User: What surface does this minibinder cover on its target, an RNase H type-1 domain-containing protein?

Target: MNGTCREDTAIRKMMKKLIIYTDGACRGNPGPAGIGIVICNESGKKIKEDKEFIGDATNNIAEYRALIKALELASDFSVTRVECFSDSELMVRQLNGAYRVKDEKLGELFLQVKEKERLFEEVTYSHVPRKNNLIKRADSLANLGIDDKEPKETTERELEQRKEIEKAVSERR

Starting binder: QYYFEYFSSSSAALLFLYRREQAAYQRLLQSGDPGSRRRRRRYRRHLRRLYRLLYRLARSGDDYDDSDEAAAAAQQ

Structure prediction before any mutation:
């Protein structure tokens, strides 16, 4: 069934759905933030991961930014359906219409998500608990996104933040 | 000024988006492109989803505090 050139091409072009897990991480609220994305095929196998540093943001902004990026990446796979999972209960309820969005910045991001839904025949949003292994992976990726921007100072910062007051960081920065 | 009012809530944002997508869909219909059937279907589905969401928010949406302080309850 799978493995023929013609059948593989048709399956890839008509891939039914993607299963996506996203997370935003923030060091402070607001603070340095990152996003993590895990994309799985319909069997649940991971086929792509992504991470990105997004600068200073709040937790809620990072969660929305992660989802927006995930939908962008998903559009490259020629799928018709996308199932999105997040541990942000607030964002999931807002996207499903159970909660209104009142914050102006979140409203702009909400609009961007709804615009990108046109790229697909169906997009769904569901909450999963933090214990979920793929959410844990997305969380790790989000934190790596932050760490990658200042790998040396971040490491020294973590070890020396208890003593950062007198550190040469203030002299050199 | 009217820009602020359109983005002050999810209902305003959805209505703005619905109007824009509807106009884009009408332009697609007027183009007469015979190869646009898939795009036309995507627009129709999208408009239906936006309308259903607008209706849901109008009837039963809750005003939850989505400020930065509410986000502090969630761990990173």

Expert: It mainly covers a target helix and the loop before it. The helix presents hydrophobic Phe110 and Leu111 alongside charged Lys114, Glu115, Glu117 and Arg118, and the binder's first two helices lie against it. The target loop, Gly97 to Asp103, offers backbone hydrogen bonds, many to the loop after the binder's second helix. All structures and outcomes here are computed, so experiments might tell a different story.

User: Binder Asp62 pairs backbones with target Ala98 and Arg100 and touches Tyr99. What does glutamate in place of Asp62 do?

Expert: It is predicted to be advantageous, and this design becomes the reference, the best so far, on which the next step builds. Glu62 keeps the same charge and partners in this loop, so the contacts do not explain the gain.

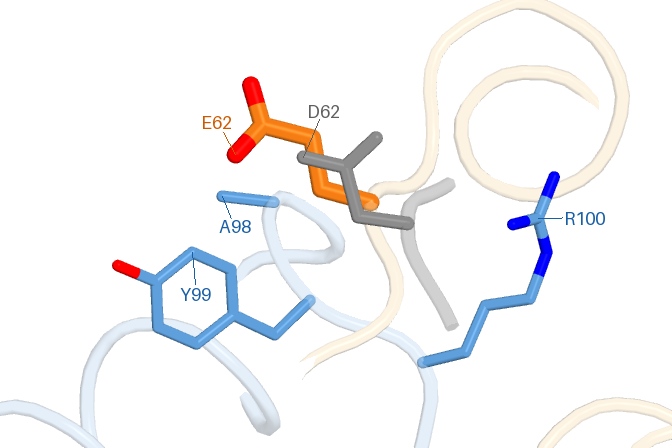
Glutamate in place of Asp62 near target Ala98, Tyr99 and Arg100, overlaid with the old side chain gray, the new orange and target residues blue. Only one of the repeated predictions is pictured each time, with dashes for its possible hydrogen bonds; only those that persist from model to model count as bonds in the text.

User: In the binder's second helix, His46 hydrogen-bonds to the backbone of target Lys114 and touches Arg118. What about tyrosine in place of His46?

Expert: The predicted effect is neutral, and the reference stays. Tyrosine preserves the bond and lies against target Lys114, Glu117 and Arg118, but the binder's first helix loses hydrophobic contacts. Either ring seems to serve.

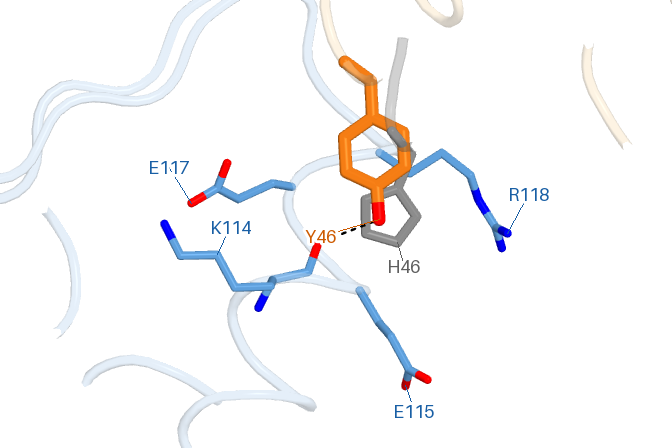
Tyrosine in place of His46, beside target Lys114, Glu117 and Arg118.

User: Binder Glu5, in the opening loop, has no steady target contact. How does lysine in place of Glu5 fare?

Expert: It underperforms in silico. Lys5 reaches target Glu104, an apparently suitable charge partner, but binder Phe16 loses contact with target Leu111 and binder Glu21 no longer rests against target Arg118. Those losses may outweigh the gain.

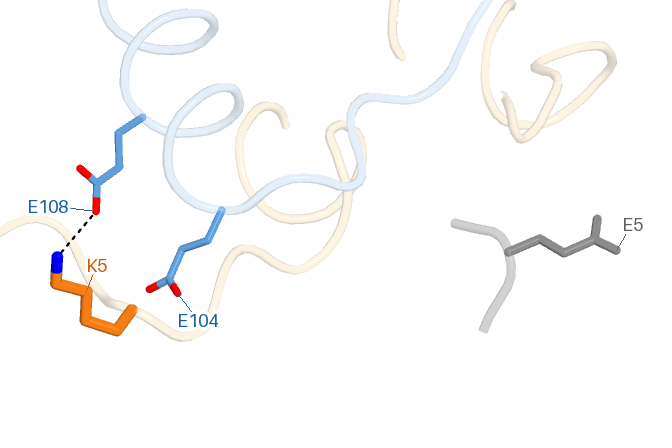
Overlay of lysine in place of Glu5, near target Glu104 and Glu108.

User: The next step puts glutamine in place of Tyr43, glutamate in place of Arg56 and proline in place of Tyr64. The old residues meet target Arg118, Asn96 with Gly97, and Tyr99, respectively. What happens?

Expert: The predicted effect is strongly negative. Gln43 and Glu56 only graze the target, and the hydrogen bond to its Asn96 backbone disappears, while Pro64 touches target Leu90 and Tyr99. A looser second helix is a plausible cause, but this step cannot apportion the blame.

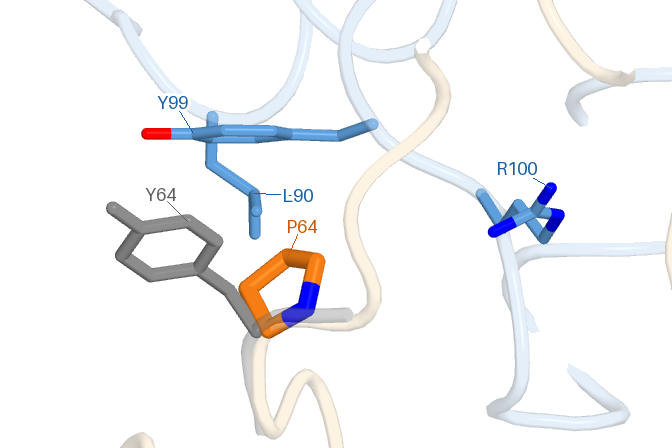
Proline in place of Tyr64, with target Leu90, Tyr99 and Arg100.

User: Leu57, late in the binder's second helix, lies against target Gly97 and Arg100, and its backbone bonds to Arg100. What about phenylalanine in place of Leu57?

Expert: On this reference it is predicted to diminish binding greatly. The ring keeps those contacts and reaches target Phe110, while binder Ser10 and Leu14 lose touch with Phe110 and Ser10 loses its backbone pairing with target Val101. The ring may displace its neighbours, though that need not explain the penalty.

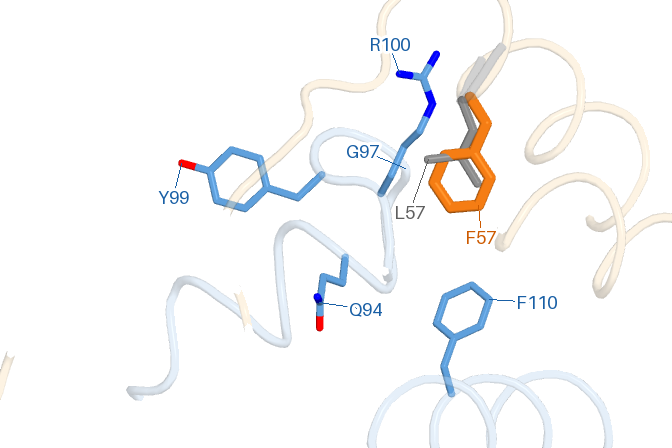
Phenylalanine in place of Leu57, among target Gly97, Arg100 and Phe110.

User: Binder Ser9 and Ser10 both hydrogen-bond to target Val101, and binder Glu62 to target Ala98 and Arg100. What follows from methionine in place of Ser9, threonine in place of Ser10 and proline in place of Glu62?

Expert: Together they are predicted to be severely damaging, and no reliable bound arrangement emerges. Proline lacks the amide hydrogen used in backbone pairing, and the other two add bulk beside the target loop. Any of them could be responsible.

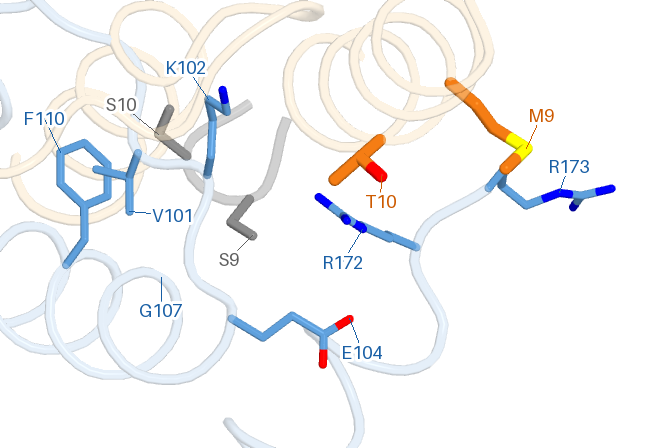
Methionine in place of Ser9 and threonine in place of Ser10, laid onto the earlier pose near target Val101, Lys102 and Phe110.

User: Ser10, in the binder's first helix, bonds to the backbone of target Val101 and touches Phe110. What does phenylalanine in place of Ser10 do?

Expert: Its predicted effect is negative. The ring contacts target Val101, Gly107, Phe110 and Leu111, but the hydrogen bonds vanish, and binder Ala13 and Phe16 lose target Leu111. Added hydrophobic surface apparently cannot replace serine's close polar fit.

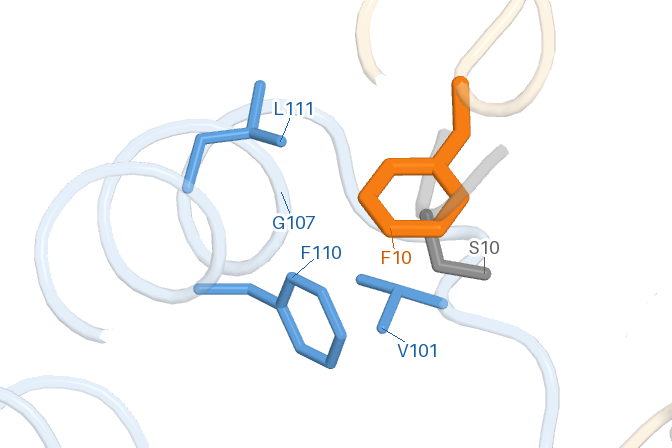
Overlay of phenylalanine in place of Ser10, against target Val101, Gly107, Phe110 and Leu111.

User: Binder Tyr43 rests against target Arg118. What about glutamine in place of Tyr43 by itself?

Expert: It underperforms in silico, though less than the triple substitution that included it. Glutamine hardly reaches target Arg118, suggesting that the flat aromatic ring gives arginine a better surface to lie on.

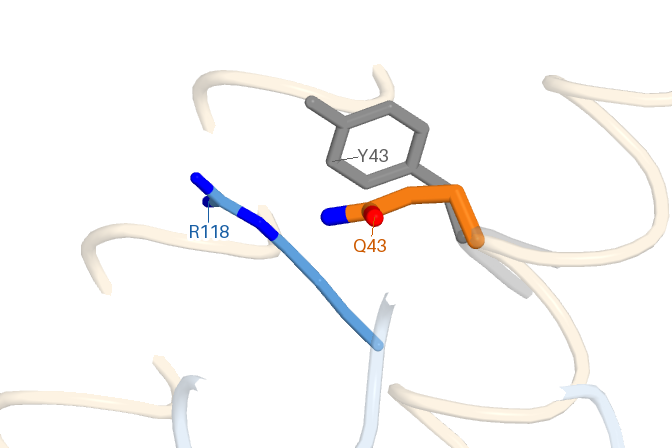
Glutamine in place of Tyr43, beside target Arg118.

User: Consider histidine in place of Tyr3, phenylalanine in place of Leu57 and alanine in place of Gly61. Tyr3 has no steady contact, Leu57 meets target Gly97 and Arg100, and the Gly61 backbone bonds to Arg100. How does this combination fare?

Expert: It is predicted to boost binding, and all three substitutions enter the reference. Phe57 reaches target Phe110, Ala61 keeps its bond and adds packing against target Arg100, and His3 just brushes target Glu108. Binder Phe4 also settles against target Glu104, Gly107 and Glu108.

Binder Ser10 and Leu14 lose the same contacts as with Phe57 alone, so those losses do not decide the outcome. The ring's effect seems to depend on its company, but neither companion is isolated.

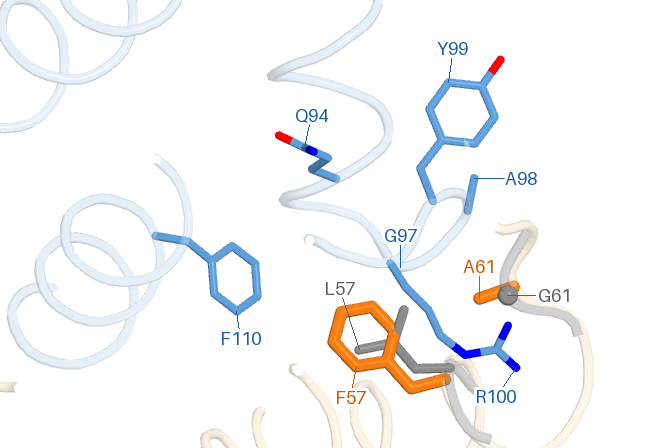
Phenylalanine in place of Leu57 and alanine in place of Gly61, near target Gly97, Arg100 and Phe110.

User: Binder Ser10 still touches target Val101 and bonds to its backbone. What does phenylalanine in place of Ser10 do on this reference?

Expert: It is again predicted to be damaging. The ring spreads over target Val101, Gly107, Phe110 and Leu111 at the cost of that bond, and binder His46 loses its bond to target Lys114. Bulk here may shift how both helices sit.

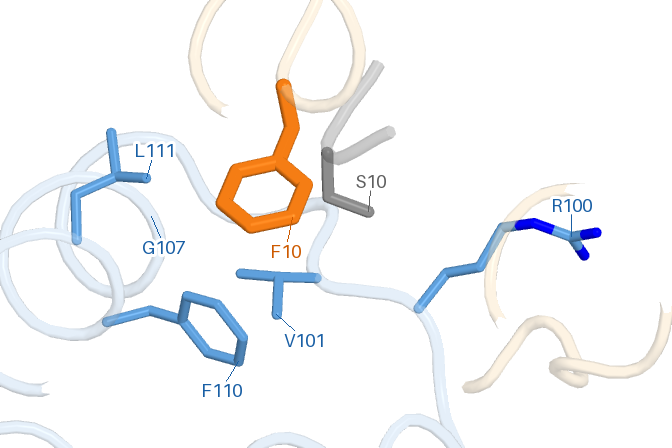
Phenylalanine in place of Ser10, with target Val101, Gly107, Phe110 and Leu111.

User: And leucine in place of Ser10, at that same contact with target Val101?

Expert: Leucine underperforms in silico too. It touches target Val101, Phe110 and Leu111 but has no hydroxyl to bond with the backbone. This position probably needs serine's small size, its hydrogen bond, or both.

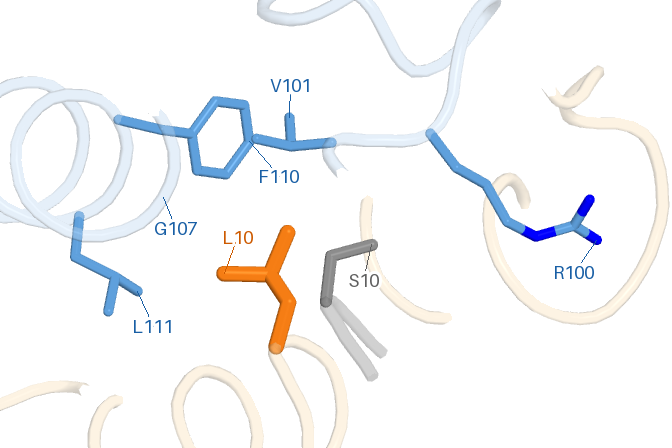
Leucine in place of Ser10, with target Val101, Phe110 and Leu111.

User: Binder Arg45 touches target Glu121. In the binder's third helix, Ala71 grazes target Asn29 and Asn60, and Gln75 bonds to Asn29. What about methionine in place of Arg45, threonine in place of Ala71 and lysine in place of Gln75?

Expert: The set is predicted to be tolerated, with no clear gain, and is not carried forward. Met45 still touches target Glu121, Thr71 bonds to target Asn60, and Lys75 forms salt bridges with target Glu63 and Asp87. Repulsion from nearby target Arg130 and the lost Asn29 bond may offset these additions.

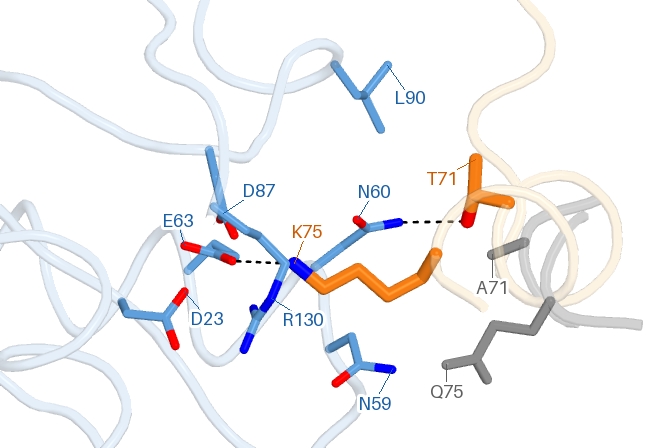
Overlay of lysine in place of Gln75 and threonine in place of Ala71, near target Asn60, Glu63, Asp87 and Arg130.

User: Ala13, in the binder's first helix, sits against target Leu111. How does aspartate in place of Ala13 fare?

Expert: It is predicted to diminish binding. Asp13 still meets Leu111, but binder Phe4 loses target Glu104, Gly107 and Glu108. A carboxylate is probably a poor match for a hydrophobic spot with acidic neighbours.

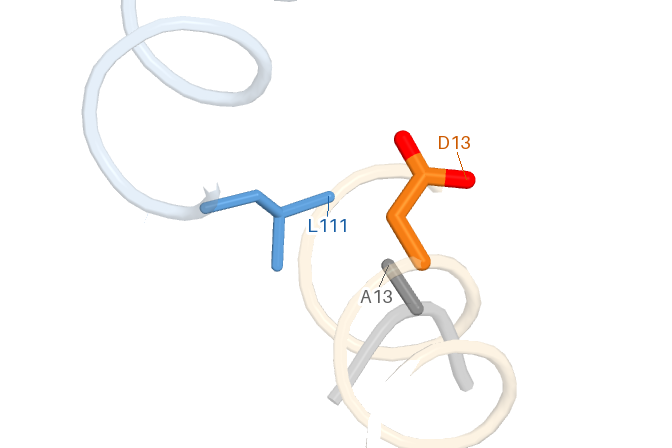
Aspartate in place of Ala13, beside target Leu111.

User: This step has tyrosine in place of Glu21, lysine in place of Arg42 and leucine in place of Ala61. Glu21 forms a salt bridge with target Arg118, Arg42 bonds to the backbone of target Leu119 and touches Glu121, and Ala61 meets target Arg100. What is the result?

Expert: The predicted effect is sharply negative, with no trustworthy pose from which to read contacts. Tyrosine cannot keep the salt bridge, lysine has fewer bonding options than arginine, and leucine may crowd the loop. Their effects cannot be separated here.

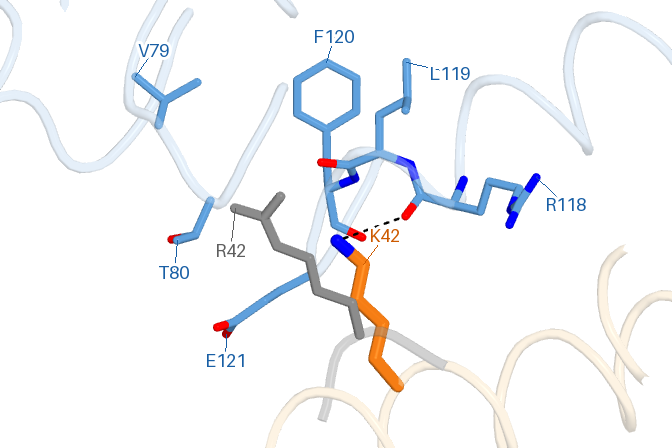
Lysine in place of Arg42, near target Arg118, Leu119 and Glu121.

User: Binder His46 now touches target Glu117 and Arg118 while bonding to the Lys114 backbone. What about tyrosine in place of His46 in this setting?

Expert: Predicted binding is essentially unchanged, so the reference keeps histidine. Tyrosine retains those interactions and adds packing against target Lys114. The bond that both rings supply may matter more than ring size.

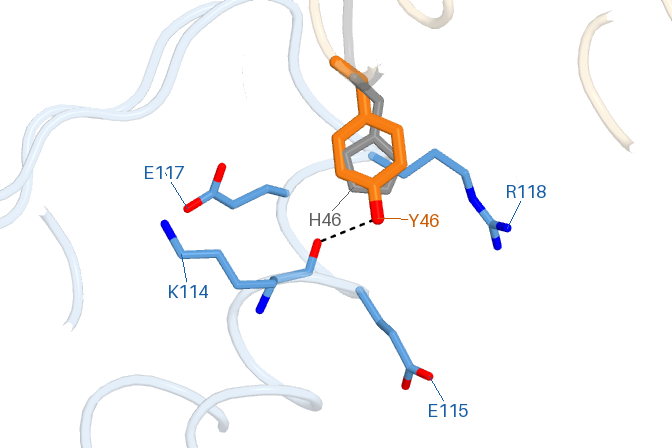
Tyrosine in place of His46, with target Lys114, Glu117 and Arg118.

User: Binder Ala13 touches target Leu111, while binder Ala61 and Asp63 meet target Arg100, the latter through a salt bridge. What comes of lysine in place of Ala13, lysine in place of Ala61 and serine in place of Asp63?

Expert: This design underperforms badly in silico and cannot be placed on the target with confidence. Adding positive charge near target Arg100 while removing its acidic partner could be costly, as could enlarging either alanine.

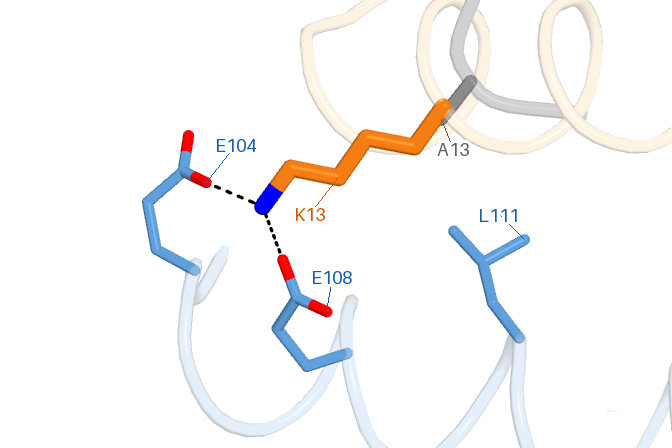
Lysine in place of Ala13, near target Glu104, Glu108 and Leu111.

User: Binder Ala71 only skims target Asn29 and Asn60. What does glutamine in place of Ala71 do?

Expert: It is predicted to be tolerated without benefit, and the reference stands. Gln71 makes only glancing contact with target Asn60, so this position probably contributes little.

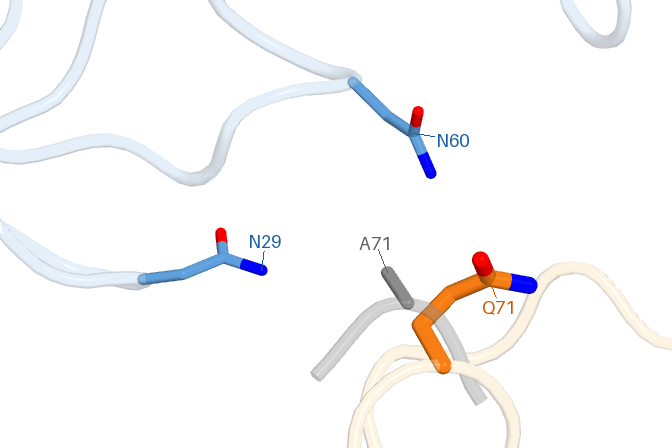
Glutamine in place of Ala71, near target Asn29 and Asn60.

User: Binder Ala61 nestles against target Arg100 and bonds to it through the backbone. What about leucine in place of Ala61 alone?

Expert: It is predicted to be highly damaging, leaving no dependable pose. There is probably too little room for leucine where the two loops meet. This substitution could by itself account for the earlier triple containing it, though that does not clear its companions.

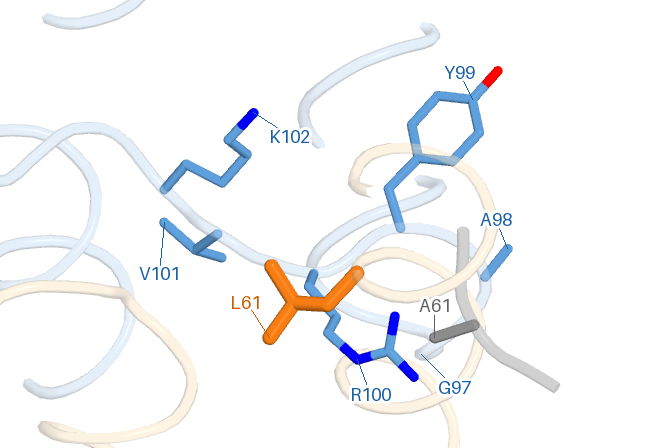
Leucine in place of Ala61, laid onto the earlier pose beside target Gly97 through Lys102.

User: Which design is best overall?

Expert: It is the one with glutamate in place of Asp62, histidine in place of Tyr3, phenylalanine in place of Leu57 and alanine in place of Gly61. It far outperforms the starting binder in silico, and its interface is predicted with confidence.

Final binder: QYHFEYFSSSSAALLFLYRREQAAYQRLLQSGDPGSRRRRRRYRRHLRRLYRLLYRFARSAEDYDDSDEAAAAAQQ

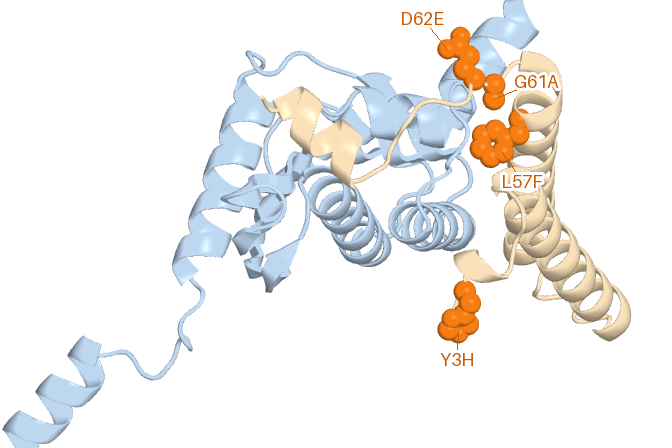
The final complex, with the target pale blue, the binder pale orange and side chains that differ from the start as orange spheres.

User: What does this target want from a binder?

Expert: The predictions favor a close fit to the target loop around Arg100 and Val101. That means small, hydrogen-bonding serine at binder position 10, a small residue such as alanine at 61, and a backbone free to pair at 62, where glutamate is preferred to aspartate. Binder Asp63 supplies the opposite charge to target Arg100. Phenylalanine at binder position 57 reaches target Phe110, but is favored only in the combination with His3 and Ala61.

Along the target helix, the predictions favor alanine over aspartate at binder position 13, against target Leu111, and an aromatic ring at 43, against target Arg118. Histidine and tyrosine both suit binder position 46. Binder Arg20, Glu21 and Arg49 form modelled salt bridges with target Glu115, Arg118 and Glu117, respectively, though none is varied alone.

The changes to avoid in the binder, by these predictions, are bulk at 10 or 61, lysine at 5, an acid at 13 and glutamine at 43. Extra contacts are a poor trade when they cost a hydrogen bond to the target's backbone at binder position 10.